# Editing a nanobody against a bacterial ribonuclease P protein

The starting design is a 122-residue nanobody modelled against the protein component of bacterial ribonuclease P.

Target sequence: MIHVGERVRYFFRKENRVKRRADFLDAYAHGKSYRRRGVHVFIRERESPDLPTRLGITVTRKVGRAVVRNRLKRVVREVFRLALPRLKSGFTVIVNVGPAATQMTFHELQAELHSVWTQARIWKDDDSAEN

Starting nanobody: EVQLQASGGGLVQAGGSLRLSCAASGSFNEIEESAWYRQSPGKERELVAKSEDGETSYADSVKGRFTISNDAAKNTVDLQMNSLKPEDTAVYYCNAEFEVANGDLLFDEDVWGQGTQVTVSS

This is the structural model for those sequences.
């Protein structure tokens, strides 16, 4: 079903996005919380482990104007998309982006988020899921 | 609450043109993405055209014939459909992702419009 290689970057489909306000609020209320520089992540198990893992992004108003917010959303989406083939299914992941993220590079944000994936045990492989 | 209203469908002869329009209303900060989908009887809904930050993409079956565009002044997402074929017959749905607020938090919320029927006669 999913093509490997040059098609990996197009794998991030609507099924991998959190779309409904209720799902954002559920993760905030009932998910496990992980704080890192620039981001606050909430991870909630879905009703079935077979359901696709999905990303939702929230941004605080203090991050800045729309162009800044949209740039950070794209960075977070790209970090998530690149990791997605190596992540377990069955999770809702909400990334709240705060103002400190405006001072961070792509690689710094990636390192913080990967640290969360490791702590939350959502890599398909154990602690050696780097490739 | 944000709503999308699609319009502009109808019956048209093969080779003709039709313009669909999707109007956004309600409280939102930004339109992040917009798209048109279609669904023919017995088939799954398929992406026809997508617009995000000035980049557009199209299904292979409509490239060169359909054009998605946005009108920020009217808050509309339009689909210009030219050189229509009977196989373009479907219910067309607009979809957009909006940045909306809940206090100090900003969310991306996905909203669908009602379908509008396009029928292309041979």
């Amino acid at each position: 079903m999913i093509h490997v290689g040059e098609r990996v970057r197009y794998f991030f489909r609507k099924e991998n996005r959190v779309k409904r306000r209720a799902d954002f609020l559920d993760a905030y209320a009932h998910g496990k919380s992980y704080r890192r520089r620039g981001v606050h992540v909430f991870i909630r198990e879905r009703e079935s482990p077979d359901l696709p893992t999905r990303l939702g992004i929230t941004v605080t108003r203090k991050v800045g104007r729309a162009v800044v917010r949209n740039r950070l959303k794209r960075v977070v989406r790209e970090v998530f998309r690149l990791a997605l083939p190596r992540l377990k299914s069955g999770f809702t992941v909400i990334v709240n982006v705060g103002p400190a993220a405006t001072q961070m590079t792509f690689h710094e944000l990636q390192a913080e988020l990967h640290s969360v994936w490791t702590q939350a045990r959502i890599w398909k492989d154990d602690d050696s899921a780097e490739n | 609450e944000v709503q999308l209203q699609a319009s502009g469908g109808g019956l048209v002869q093969a080779g003709g043109s039709l313009r669909l329009s999707c109007a956004a209303s309600g409280s939102f900060n930004e339109i992040e993405e917009s798209a048109w989908y279609r669904q023919s009887p017995g088939k799954e809904r398929e992406l026809v055209a997508k617009s995000e930050d000035g980049e557009t993409s199209y299904a292979d079956s409509v490239k060169g014939r359909f054009t998605i565009s946005n009108d920020a002044a009217k808050n509309t997402v339009d689909l210009q459909m030219n050189s229509l074929k009977p196989e373009d017959t479907a219910v067309y749905y607009c979809n957009a992702e909006f940045e909306v607020a809940n206090g100090d938090l900003l969310f991306d919320e996905d909203v669908w419009g009602q379908g509008t029927q396009v029928t292309v006669s041979s």

Residues are numbered sequentially along each chain, not by an antibody scheme. All structures are computed, and every statement about binding is a prediction from the modelled interface.

The nanobody sits on a positively charged surface. Its CDR3 forms backbone hydrogen bonds with target Val59, Arg61 and Lys19, and packs against target Phe24 and Tyr28. Acidic side chains from all three CDRs pair with target lysines and arginines. Each mutant is compared with the reference, the best design so far.

## 1. E97Q/F107P/D108N

This CDR3 mutant comes out far behind in the prediction. In the reference, Glu97 pairs with target Arg17, Asp108 with target Lys73 and Arg77, and Phe107 rests on target Phe24 and Thr58. The mutant has no reliable pose, plausibly because it loses both negative charge and aromatic packing.

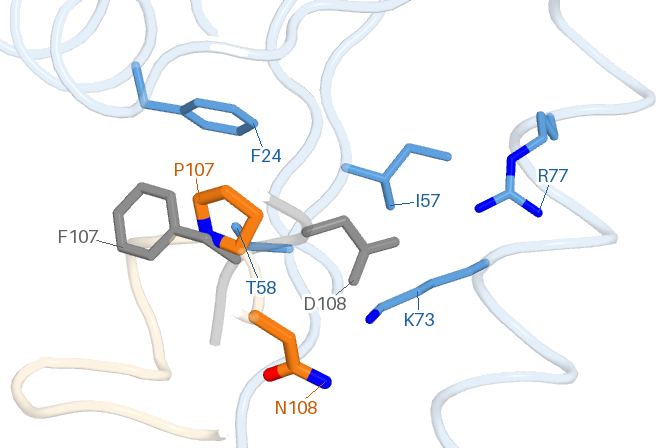
F107P and D108N near target Phe24, Lys73 and Arg77, with old side chains gray, new ones orange and target residues blue. Each close-up shows one of several predicted models, with close polar atoms joined by dashes; a bond that most other predictions lack is treated as absent in the text.

## 2. E30Q/L105I

Predicted affinity increases, and both edits enter the reference. In CDR1, Glu30 only grazes target Ala66, whereas Gln30 hydrogen-bonds to target Asn70. In CDR3, Leu105 packs on target Tyr28, while the β-branched Ile105 lies against Thr58 on a target strand. Either change could explain the gain.

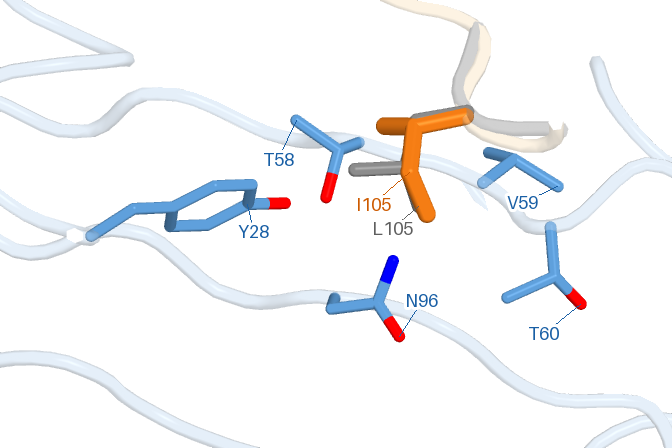
L105I beside target Tyr28 and Thr58.

## 3. E99L/D110K

The mutant is a much poorer predicted binder, with no dependable pose. Leucine cannot replace the salt bridges from Glu99 to target Arg69 and Lys73. Lysine at 110 brings positive charge to where Asp110 lies against target Lys19, probably adding repulsion.

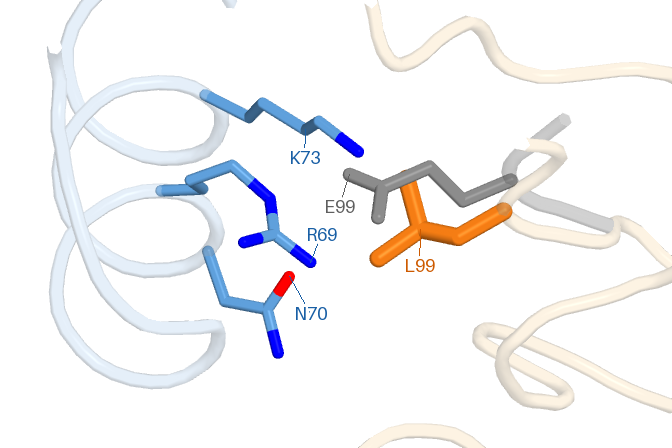
E99L laid onto the reference pose, near target Arg69 and Lys73.

## 4. N29I/D104R

These edits are expected to hurt badly, and the pose becomes uncertain. Asn29 in CDR1 only brushes target Arg69, while Asp104 pairs backbone to backbone with target Arg61. Placing one arginine beside another is the likelier problem, though it is not tested alone.

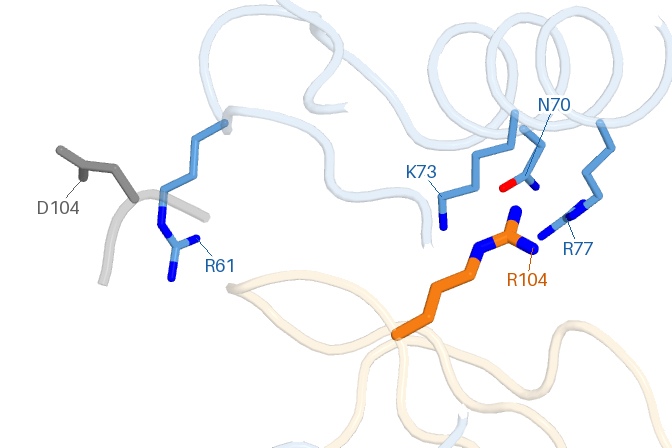
D104R laid onto the reference pose, near target Arg61.

## 5. E52Q/L106D

Predicted affinity decreases sharply, and no convincing pose emerges. Glu52 in CDR2 has only marginal contacts, but Leu106 bonds through its backbone to target Val59 and packs against target Arg61 and Arg69. Aspartate offers a complementary charge, yet probably lacks the bulk to cover those long side chains.

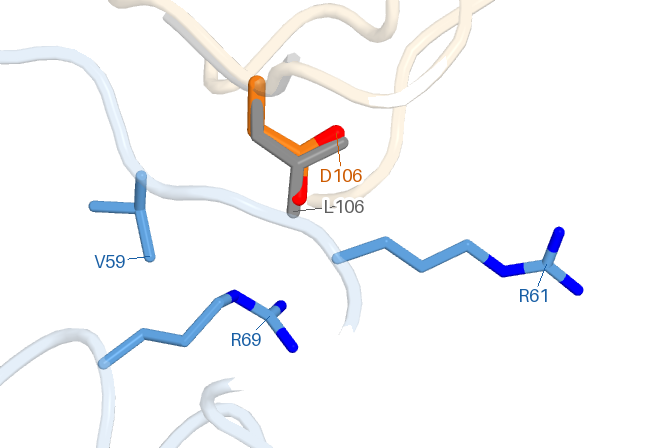
L106D among target Val59, Arg61 and Arg69.

## 6. E32S/F107L

The pair falls far behind in the prediction. Serine gives up the salt bridge from Glu32 in CDR1 to target Lys73, and leucine replaces the ring lying on target Arg21 and Phe24. Without a trustworthy pose, neither edit can be singled out.

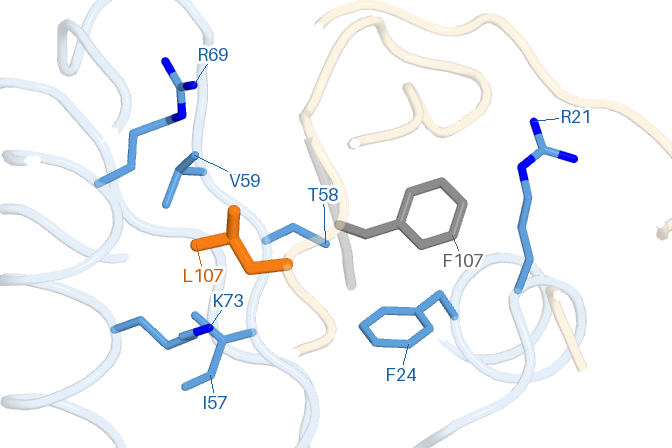
F107L near target Arg21 and Phe24.

## 7. E99I/D108F

This mutant is predicted to bind more weakly. The salt bridges from both positions vanish: Ile99 hardly reaches target Arg69, and Phe108 packs on target Thr58, Val59 and Lys73. The pose shifts, and other acidic residues change partners. Apparently the new packing does not repay the lost charge pairing.

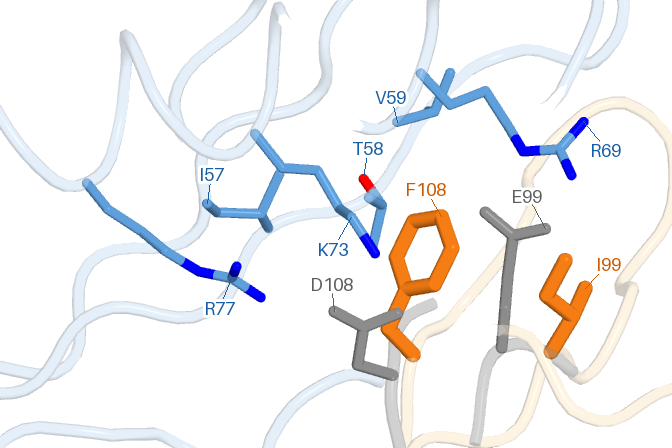
D108F and E99I near target Thr58, Val59, Arg69 and Lys73.

## 8. E33N/E52D/D108E

Predicted affinity is about unchanged, so the reference stays. Asn33 loses Glu33's salt bridge to target Arg17, and Asp52 remains peripheral. Glu108 keeps the link to target Arg77 but not Lys73, suggesting that a longer acid is tolerated here.

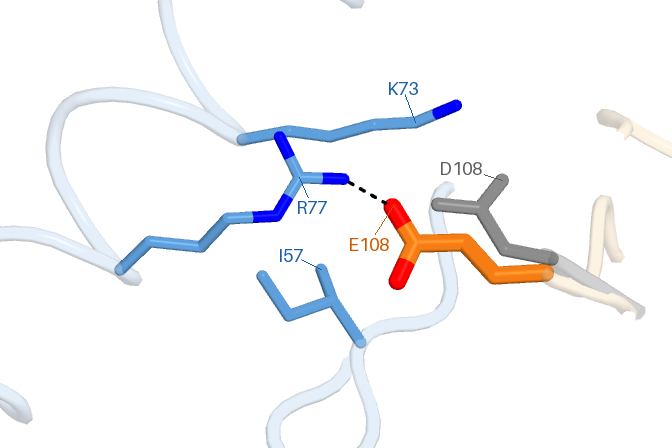
D108E near target Lys73 and Arg77.

## 9. L106Y/D110E

The mutant is a better predicted binder and becomes the reference. Tyr106 keeps leucine's backbone bond to target Val59 and its packing on target Arg61 and Arg69, where a broad ring suits the flat arginine ends. Glu110 keeps its hold on target Lys19 and adds salt bridges to that lysine and Lys14, probably through longer reach.

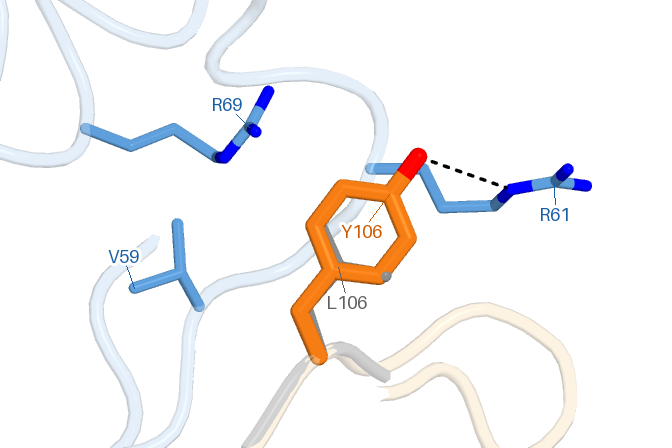
L106Y with target Val59, Arg61 and Arg69.

## 10. N29T/E97I/N102L

These edits come out ahead in the prediction and are all kept. Ile97 replaces a salt bridge to target Arg17 with packing, while the nanobody's Asp108 picks up that arginine, perhaps covering the loss. Leu102 gives up a hydrogen bond to target Arg21 and only skims it, and position 29 stays marginal. The contacts do not clearly explain the gain.

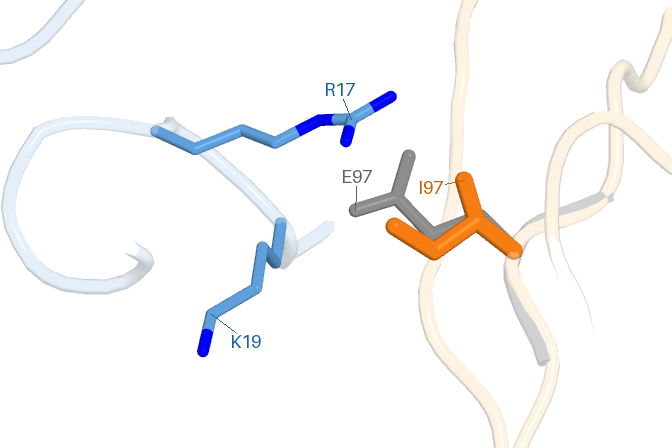
E97I near target Arg17 and Lys19.

## 11. E99F/D104N

The mutant is predicted to bind much more weakly. Phe99 packs on target Val59 and Lys73 but forfeits the salt bridges to target Arg69 and Lys73. Asn104 keeps the backbone pairing with target Arg61, without the charge. Every hydrophobic replacement of Glu99 so far accompanies a loss, suggesting that its charge matters.

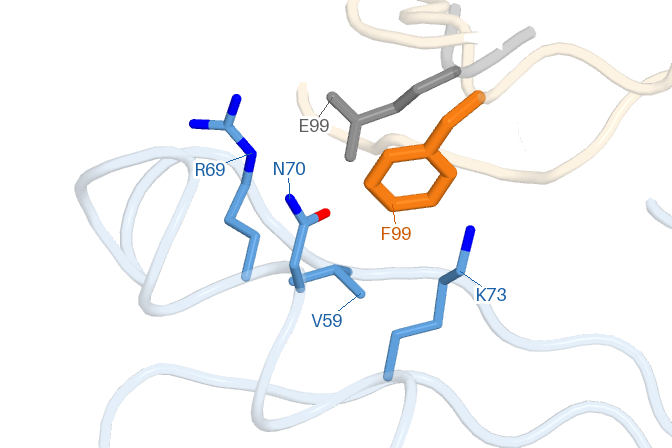
E99F near target Val59, Arg69 and Lys73.

## 12. L102I/D104N/D108H

Predicted affinity decreases. Ile102 packs on target Arg21, and Asn104 again preserves the backbone pairing. His108 hydrogen-bonds to target Lys73 and the Ile57 backbone, but Asp108's salt bridges to target Arg17, Lys73 and Arg77 are gone. Hydrogen bonds seem a poor substitute in so positive a patch.

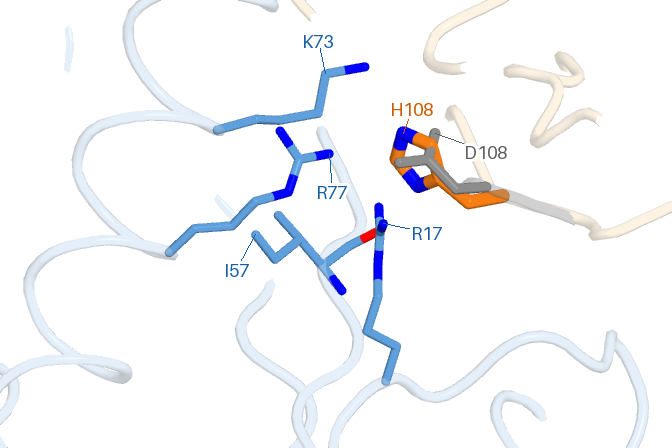
D108H among target Arg17, Ile57, Lys73 and Arg77.

## 13. D104G/F107D

This pair is expected to hurt severely. Gly104 still pairs with the target Arg61 backbone but loses its charge and adds flexibility. Asp107 gains a salt bridge to target Arg21, yet puts a charge against target Phe24, which probably prefers a nonpolar neighbor. The nanobody's Asp108 also loses target Lys73.

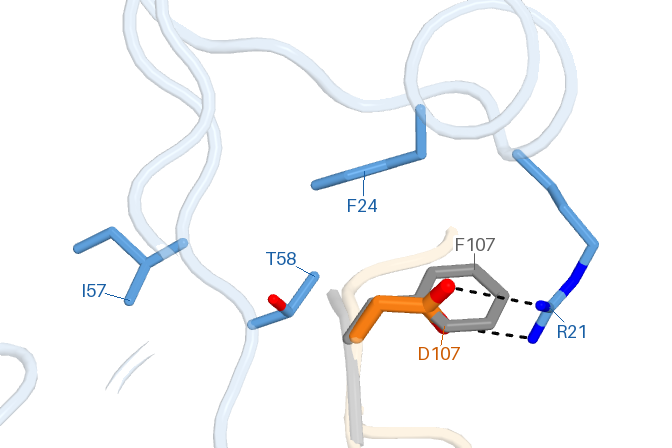
F107D beside target Arg21, Phe24 and Thr58.

## 14. I105L/E109Y

The result is a poorer predicted binder. Restoring Leu105 moves its packing from target Thr58 to Tyr28 and Thr60. Tyr109 loses Glu109's salt bridge and packing with target Arg21, making only glancing contact. Either CDR3 edit could carry the cost.

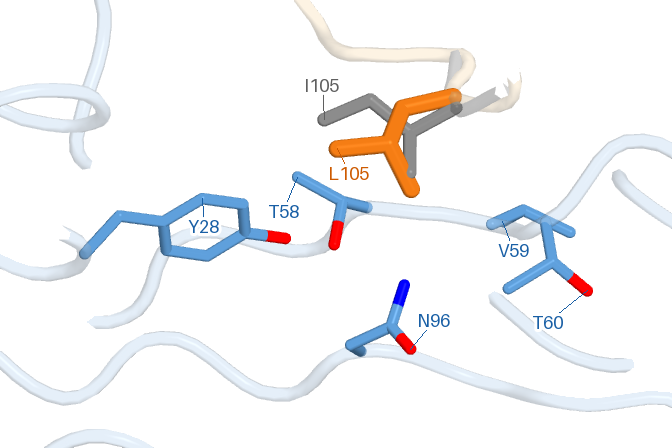
I105L near target Tyr28, Thr58 and Thr60.

## 15. A101Y/G103N/F107P/E109Q

The mutant lands far behind in the prediction. Tyr101 gains packing on target Arg61, but Asn103 loses glycine's backbone bond to it. Pro107 still touches target Phe24, though neither it nor Gln109 holds target Arg21. Adding proline and removing glycine may also strain CDR3.

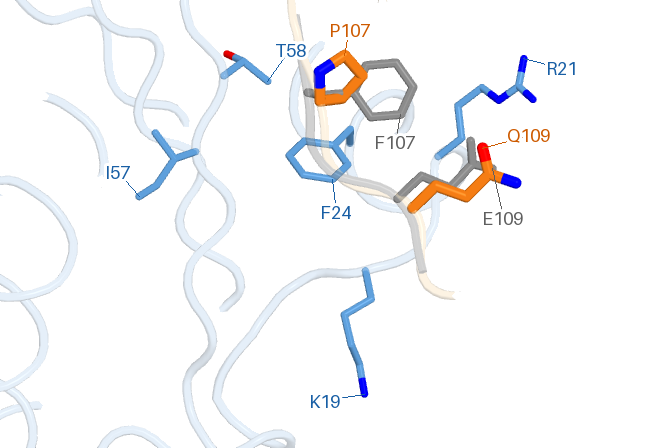
F107P and E109Q near target Lys19, Arg21 and Phe24.

## 16. E52A/S57T/A101L/F107L

These edits are expected to help, and all join the reference. Ala52 and Thr57 in CDR2 make no lasting target contact. Leu101 packs on target Arg61, which alanine scarcely reaches, and Leu107 keeps the contact with target Phe24. The nanobody's Tyr106 gains packing on target Val59 and a hydrogen bond to target Arg69.

F107L also appears in mutant 6, so that loss may reflect E32S or the different background.

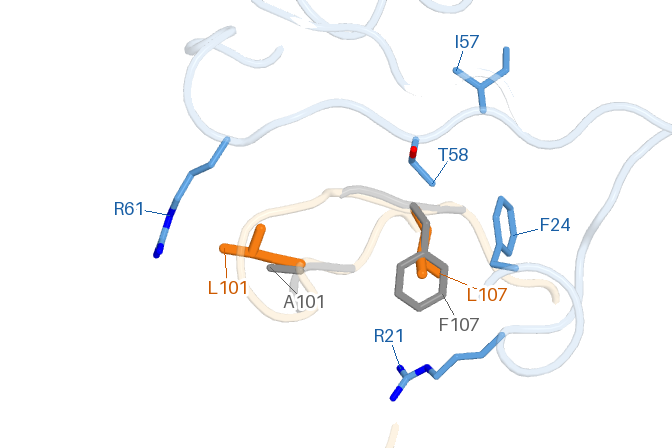
F107L and A101L near target Phe24 and Arg61.

## 17. E55I/T56L

The prediction stays about level, and the reference is unchanged. Neither CDR2 position holds the target before or after, so the added hydrophobic surface presumably finds nothing to bury against.

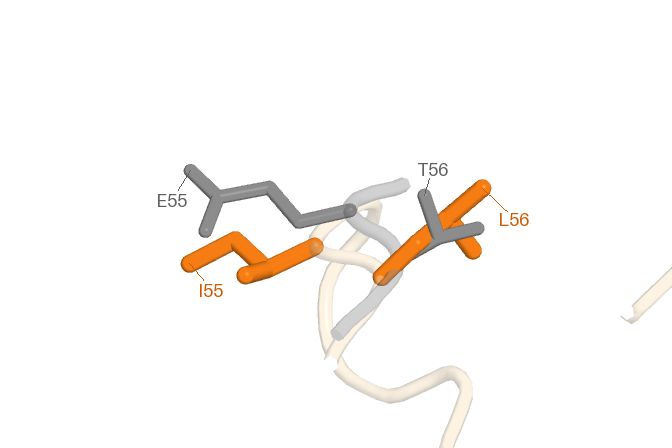
E55I and T56L, with no target residue close enough to draw.

## The final design

Mutant 16 is the best overall, with a confidently modelled interface and much higher predicted affinity than the start. It carries N29T/E30Q/E52A/S57T/E97I/A101L/N102L/L105I/L106Y/F107L/D110E.

Final nanobody: EVQLQASGGGLVQAGGSLRLSCAASGSFTQIEESAWYRQSPGKERELVAKSADGETTYADSVKGRFTISNDAAKNTVDLQMNSLKPEDTAVYYCNAIFEVLLGDIYLDEEVWGQGTQVTVSS

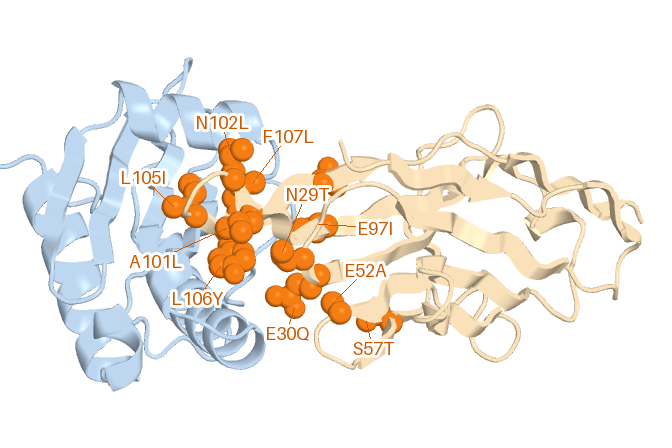
The final complex, with the target pale blue, the nanobody pale orange and side chains that differ from the start as orange spheres.

## What this target wants

Edits always come in groups here, so single-position preferences are inferences. The predictions favor a CDR3 that keeps its backbone bonds from positions 104, 106 and 110 to target Arg61, Val59 and Lys19, with acids facing the basic side chains. Glu99 serves target Arg69 and Lys73, and an acid at 108 serves target Arg77. Asp104, Glu109, Glu110 and CDR1's Glu32 also appear worth keeping.

Between these charges, the predictions favor packing: Leu101 and Tyr106 against target Arg61, Ile105 on target Tyr28 and Thr58, and leucine or phenylalanine at 107 on target Phe24. Not every acid is needed, since position 97 accepts isoleucine and 33 tolerates asparagine.

The predictions disfavor positive charge at 104 or 110, neutral replacements at 99 or 108, aspartate at 106 or 107, and proline at 107.